Recognition of a ragweed lipid-transfer protein by a nanobody

The target was the non-specific lipid-transfer protein of Ambrosia artemisiifolia, and the binder a 125-residue nanobody. Structures and changes in binding all came from computer modelling, with nothing measured at the bench.

Target sequence: MVRMMKALFVMVACMVVTTPYTEAAINCRDLVTKLLSCLPYMQNGGNPSLSCCLGVKSINDAAGTAPDRRAACYCMKQASGSEPSINRNNSAILPDKCRISLPYMISPFTECSRVK

Starting nanobody: DVQLVESGGGLVNPGGSLRLSCAASGRTFGLYIHGWFRQAPGKEREFVVAIIWGLILNDAVSLEGRFTISRDNAKNTVYLQINSLRPEDTAVYYCASGRGFSPDSYPRPSAYAYWGQGTLVTVSS

Predicted structure:
Amino acid sequence: MVRMMKALFVMVACMVVTTPYTEAAINCRDLVTKLLSCLPYMQNGGNPSLSCCLGVKSINDAAGTAPDRRAACYCMKQASGSEPSINRNNSAILPDKCRISLPYMISPFTECSRVK
Amino acid sequence: DVQLVESGGGLVNPGGSLRLSCAASGRTFGLYIHGWFRQAPGKEREFVVAIIWGLILNDAVSLEGRFTISRDNAKNTVYLQINSLRPEDTAVYYCASGRGFSPDSYPRPSAYAYWGQGTLVTVSS
Repeated sequence: MVRMMKALFVMVACMVVTTPYTEAAINCRDLVTKLLSCLPYMQNGGNPSLSCCLGVKSINDAAGTAPDRRAACYCMKQASGSEPSINRNNSAILPDKCRISLPYMISPFTECSRVK
Repeated sequence: DVQLVESGGGLVNPGGSLRLSCAASGRTFGLYIHGWFRQAPGKEREFVVAIIWGLILNDAVSLEGRFTISRDNAKNTVYLQINSLRPEDTAVYYCASGRGFSPDSYPRPSAYAYWGQGTLVTVSS
């Protein structure tokens, strides 16, 4: 207990001086996991499920800065290109079908370097 | 409408390695979860590992990272690399594929619509 309290005290003092955030970084594995419920829609079309749209919202909410949005874009670009059964048109319009304003298309052809 | 054919089973020495293959043919569009199961004599079929959208799914911390799944989309083939083989790994190994996904059901055989006929792996003791 004493050792843990001392380590906590030191960490707090450092954070007060530098205040770097310590949250989880953008993680492609986590982002793709949020879209697993979208695979039936991405392959077959129709309407995305509620779980799928909640996943899209979660991806959008996780990217709070322009660098995060670009990182998420590269993740989605790679993921959408890695599964040949995904219909590119279905994945590209998915955010619109979920009524979510995503700053990029979920597509292997997205230009992520210009995402703001 | 989908056929899965396993290959690569055989007799191996303890500590050795083996790579199993599962070739898919027929109406393979829309198969996106792929798994490996095994069944030792007198035991129920056991989940080994699965892959979906490049994500490896496993329950089995007890398998100690000795089992690795991969997929070659161009060949419609899924692989199981088995390292550091032990006599208790002796089993018939089955590949399976499905068109649906559920976070709670992927370790269950019922999550997979299509199955291969199995390939026997025997580890000498």

The site on the target comprised a helical stretch from C28 to N44 and a helix end and loop from A79 to I86, mixing hydrophobic and polar side chains. Numbering is sequential along each chain and follows no antibody scheme. Each round mutated the nanobody and compared the result with the baseline, the best design up to then.

Round 1. The mutations were F to S at position 29 in CDR1, which had rested on target S85, and G to I at 54 in CDR2, which had no lasting contact. Predicted binding was enhanced, and the mutant became the baseline. Nanobody I54 now lay against target V32, while S29 made no steady contact and W53 lost target L36. The added hydrophobic contact probably helped, though neither mutation was tested alone.

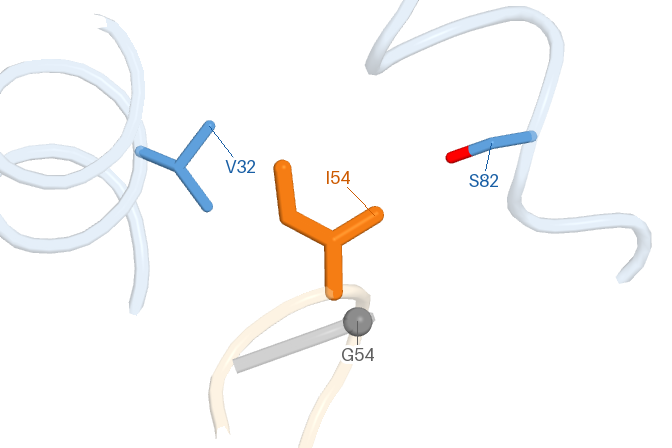
G to I at 54 near target V32 and S82, with the old side chain gray, the new one orange and target residues blue. Only one of the repeated predictions is pictured each time, with dashes for its possible hydrogen bonds; the text counts only contacts that most of the models share.

Round 2. G to S at position 30 accompanied I to S at 56, where the old residues grazed target Q43 and R29, respectively. The pair kept predicted affinity near baseline and was not retained. The serines brushed the same partners, suggesting that both positions were peripheral.

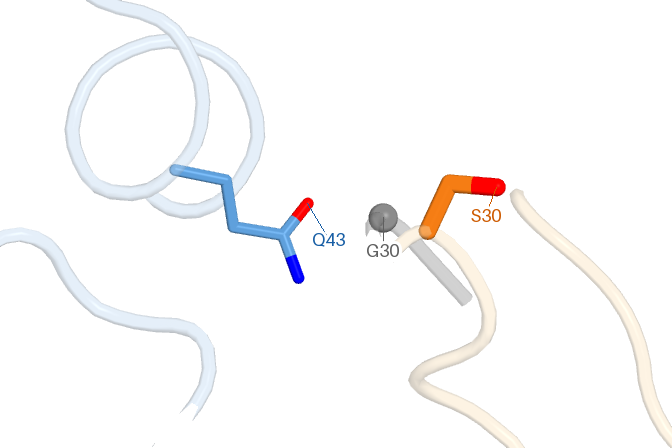
G to S at 30, beside target Q43.

Round 3. W to R at position 53 came with I to F at 54. The tryptophan had nestled among target V32, L35, L39, M42, A79, E83 and I86, hydrogen-bonding to the A79 backbone, and the isoleucine had touched V32. The computed verdict was strongly detrimental. No reliable binding arrangement emerged, plausibly because charged arginine suited this largely hydrophobic pocket poorly.

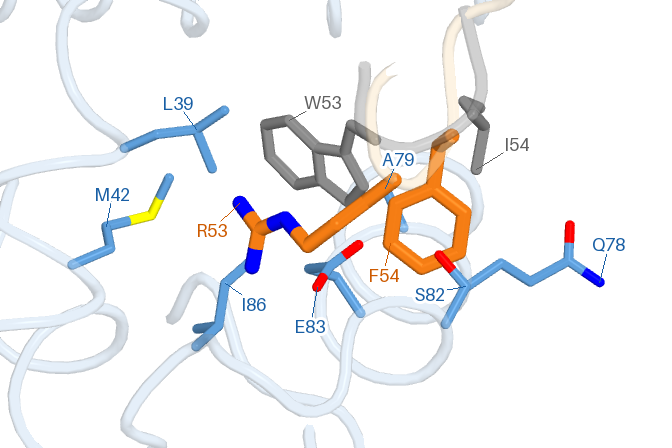
W to R at 53 and I to F at 54, overlaid on the baseline pose near target L39, M42, A79 and I86.

Round 4. W to Y at position 53 again altered the pocket residue, while L to D at 55 replaced a leucine lying across target R29, V32, T33 and L36. Taken together, these appeared in the model to disfavor binding greatly. The nanobody could not be placed with confidence. Tyrosine may have underfilled the pocket, or aspartate may have been costly to bury.

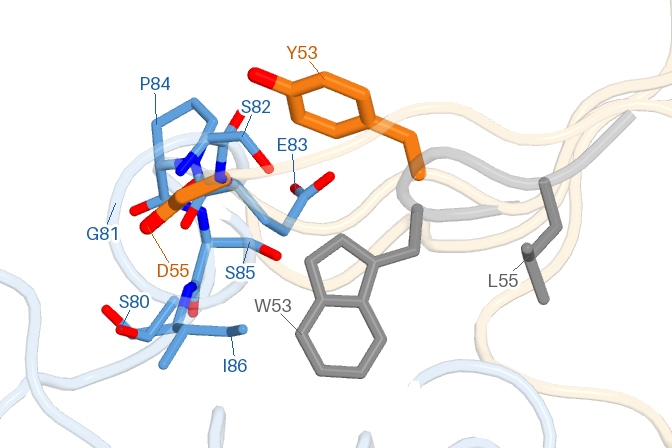
W to Y at 53 and L to D at 55, overlaid on the baseline pose near target S80 to I86.

Round 5. L to S at position 31, which skimmed target Q43, was paired with W to I at 53 in the pocket. Predicted affinity stood far below the baseline's. The pose was again uncertain. Isoleucine lacks tryptophan's broad ring and hydrogen-bond donor, so hydrophobicity alone was probably insufficient.

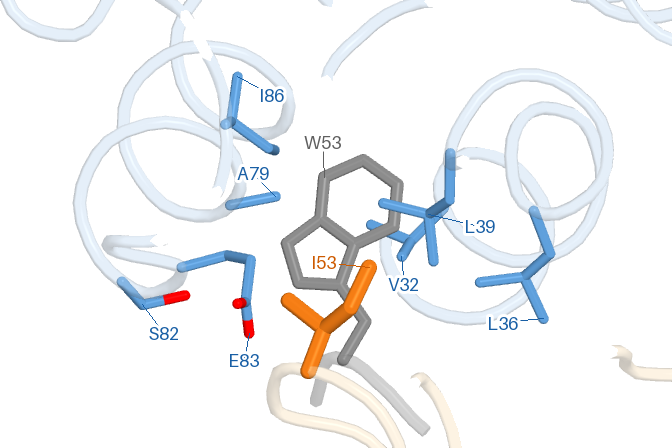
W to I at 53, among target V32, L36, L39, A79 and I86.

Round 6. Y to K at position 32 replaced a ring resting on target L39, P40 and Q43, and I to L at 56 altered a slight contact with target R29. Modelled binding was greatly diminished. The lysine found no steady partner, although nanobody L56 made a backbone hydrogen bond to target R29. Loss of the ring's packing was the likelier cause.

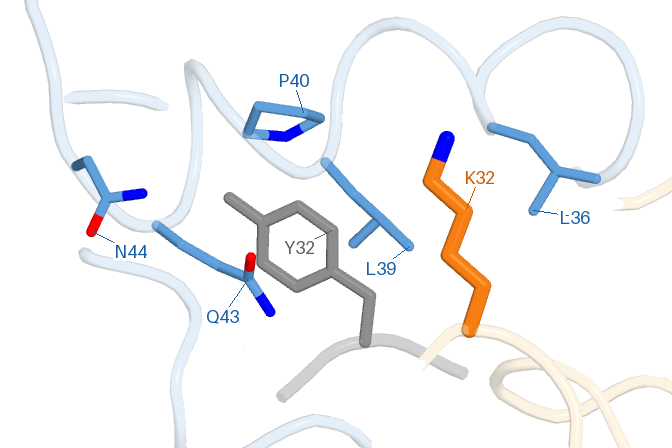
Y to K at 32, near target L39, P40 and Q43.

Round 7. G to Q at position 30, at the fringe near target Q43, joined L to W at 55, on the target patch from R29 to L36. Against the baseline, the pair lowered predicted affinity sharply. No dependable pose resulted; tryptophan may have been too bulky for the leucine's place.

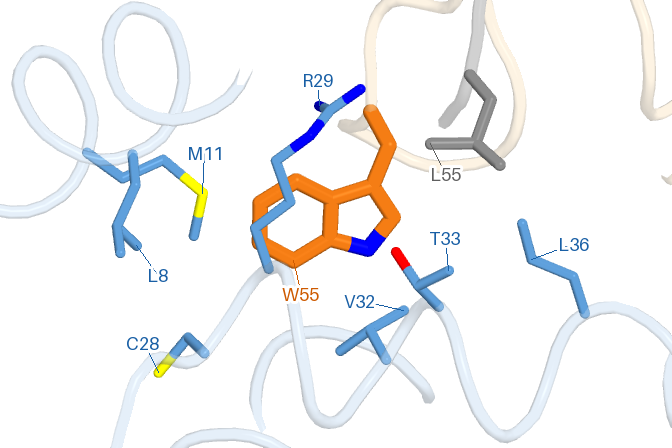
L to W at 55, near target R29, V32, T33 and L36.

Round 8. L to A at position 31 trimmed a residue skimming target Q43, and L to Y at 55 changed the one covering target R29, V32, T33 and L36. The prediction judged this variant highly detrimental. The alanine grazed target Q43 and S85. The tyrosine kept R29 and T33 but lost V32 and L36, the hydrophobic partners that leucine presumably fitted better.

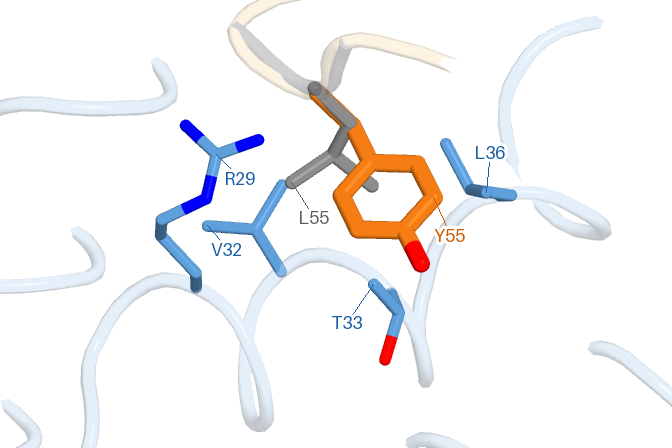
L to Y at 55, with target R29, V32, T33 and L36.

Round 9. W to F at position 53, in the pocket, came with I to Q at 56, at the edge of target R29. As a pair, these appeared to disfavor modelled binding severely. No trustworthy pose was found. Phenylalanine is aromatic, but its smaller ring and inability to hydrogen-bond to target A79 may have left the pocket unsatisfied.

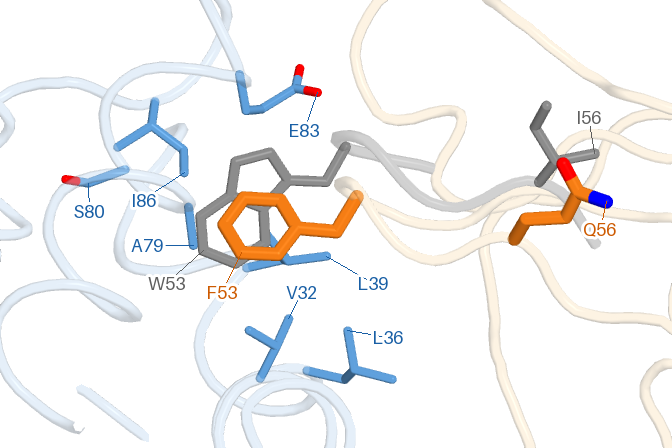
W to F at 53 and I to Q at 56, with target V32, L39, A79 and I86.

Round 10. I to M at position 54 and I to T at 56 replaced residues that lay on target V32 and brushed target R29, respectively. Expected affinity stood about level with the baseline, which was kept. Methionine reached target V32 and A79, and threonine still brushed R29. Position 54 apparently accepted another nonpolar chain, without profiting from the extra contact.

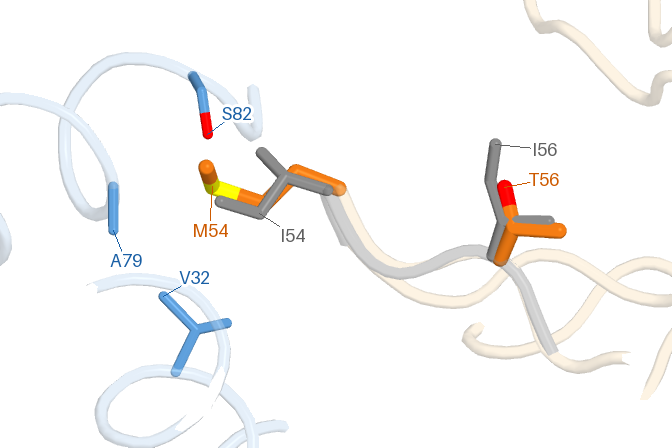
I to M at 54 and I to T at 56, with target V32, A79 and S82.

Round 11. Y to L at position 32 removed the ring on target L39, P40 and Q43, and L to H at 55 removed the leucine on target R29, V32, T33 and L36. Predicted binding fell steeply. The new leucine held only L39. Histidine touched T33 and L36 and hydrogen-bonded to T33, which seemingly did not repay the packing lost at the two positions.

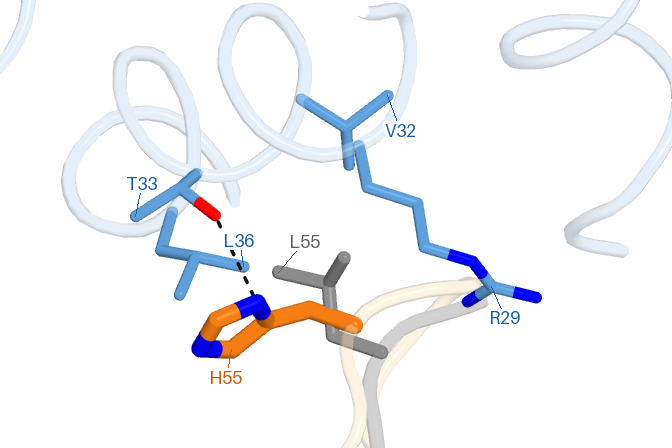
L to H at 55, beside target R29, V32, T33 and L36.

Round 12. The mutations were H to R at position 34 in CDR1 and Y to L at 106 in CDR3, neither residue having steady target contact. They raised predicted affinity and formed the new baseline. The replacements also stayed clear of the target, but nanobody S29 gained a hydrogen bond to target Q43, W53 regained target L36, and I54 reached target A79. An indirect shift of the loops was a possible explanation.

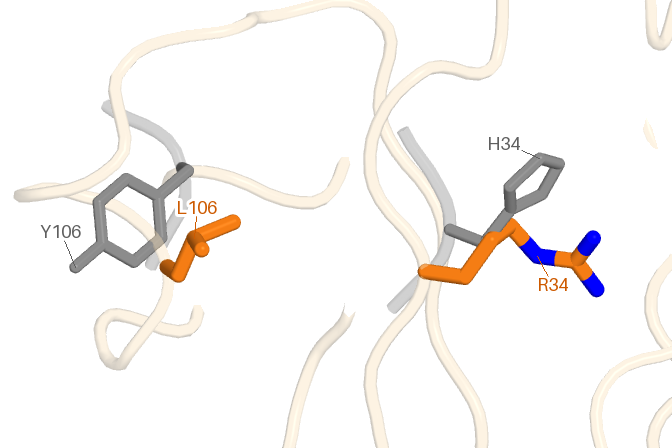
H to R at 34 and Y to L at 106, with no target residue close enough to draw.

Round 13. I to L at position 54, on target V32 and A79, accompanied P to D at 103, on target L36. The modelled effect was heavily detrimental. Leucine kept both partners and added target S82, to which nanobody W53 gained a hydrogen bond. Aspartate only grazed target T33 and L36, while nanobody W53 lost L36 and F101 lost target S37. A charge beside hydrophobic L36 was the likelier culprit.

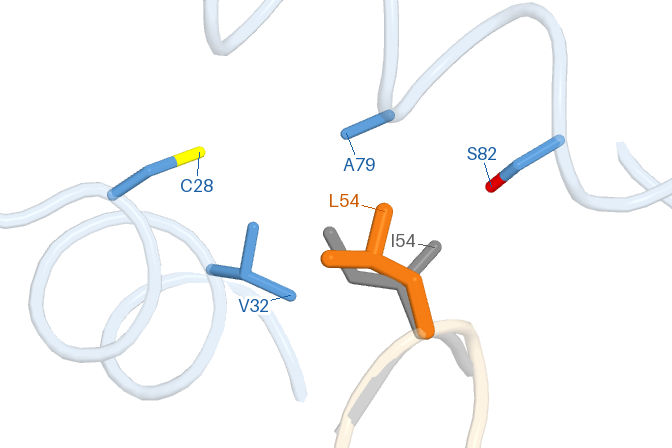
I to L at 54, near target C28, V32, A79 and S82.

Round 14. G to Y at position 30, bordering target Q43, joined Y to H at 32, which had covered target L39 and P40 and hydrogen-bonded to Q43. Together they appeared to disfavor binding in the prediction. The new tyrosine skimmed target N44, and histidine kept P40 and the Q43 bond but lost L39. Nanobody S29 also lost its Q43 bond, and I54 left target A79. The smaller ring probably replaced tyrosine only in part.

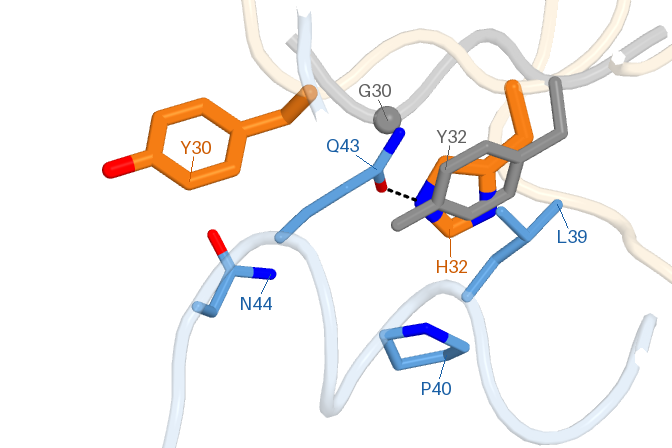
Y to H at 32 and G to Y at 30, near target L39, P40, Q43 and N44.

Round 15. I to R at position 52, which lay on target L36 and L39, was combined with L to Y at 55, on target R29, V32, T33 and L36. Computed affinity ended far below baseline. The pose was unresolved. A charge against two leucines was probably unfavorable, but tyrosine at 55 had already accompanied a large loss.

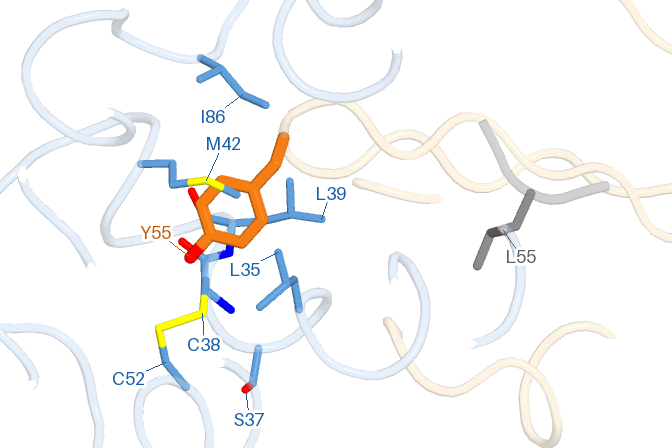
L to Y at 55, overlaid on the baseline pose near target L35, S37, L39 and M42.

Round 16. F to L at position 101 and P to I at 103 changed CDR3 residues that touched target L36, with the phenylalanine also reaching S37 and P40. Predicted binding was enhanced, and both were kept. Leucine settled on target L39 and P40, isoleucine grazed target T33 and L36, and nanobody S29 and Y32 lost their hydrogen bonds to target Q43. Leucine may have fitted more snugly, but the contacts did not clearly explain the gain.

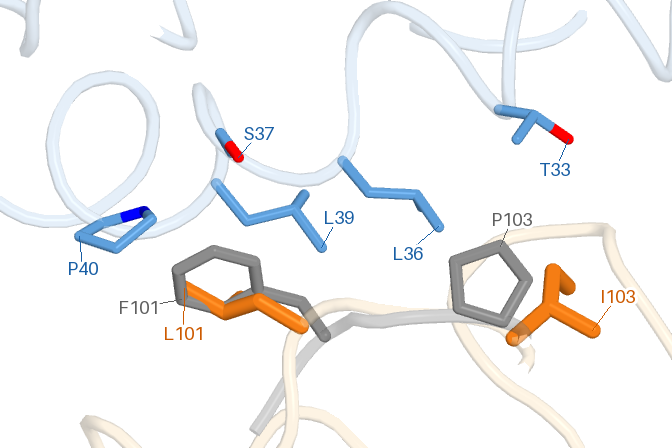
F to L at 101 and P to I at 103, near target T33, L36, S37, L39 and P40.

This last design was the best, with a confidently modelled interface and predicted binding far above the start. It carried the new residues S29, R34, I54, L101, I103 and L106.

Final nanobody: DVQLVESGGGLVNPGGSLRLSCAASGRTSGLYIRGWFRQAPGKEREFVVAIIWILILNDAVSLEGRFTISRDNAKNTVYLQINSLRPEDTAVYYCASGRGLSIDSLPRPSAYAYWGQGTLVTVSS

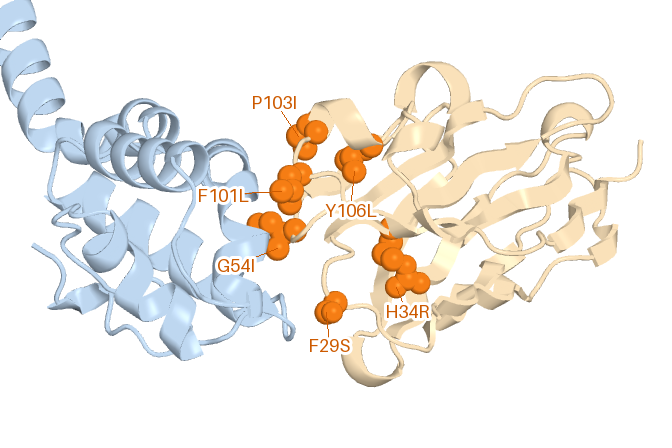
The final complex, with the target pale blue, the nanobody pale orange and side chains differing from the start as orange spheres.

Because mutations always came in pairs, preferences at single positions remained inferences. The predictions favored a hydrophobic core built on nanobody CDR2: tryptophan at 53 filling the pocket and bonding to the target A79 backbone, isoleucine at 52 on target L36 and L39, isoleucine or methionine at 54 on target V32 and A79, and leucine at 55 along target R29, V32, T33 and L36. Beside it, they favored tyrosine at 32 and leucine at 101 over target L39 and P40, with isoleucine at 103 nearby. In the nanobody framework, R71 kept a salt bridge to target E83 and N73 touched target P84, though neither was varied.

Small polar residues were tolerated at nanobody positions 30 and 56, and arginine at 34 with leucine at 106 was favored despite making no steady target contact. The predictions argued against replacing nanobody Y32, W53 or L55, against placing charges beside the target's leucines, and against giving up hydrophobic packing for an extra hydrogen bond.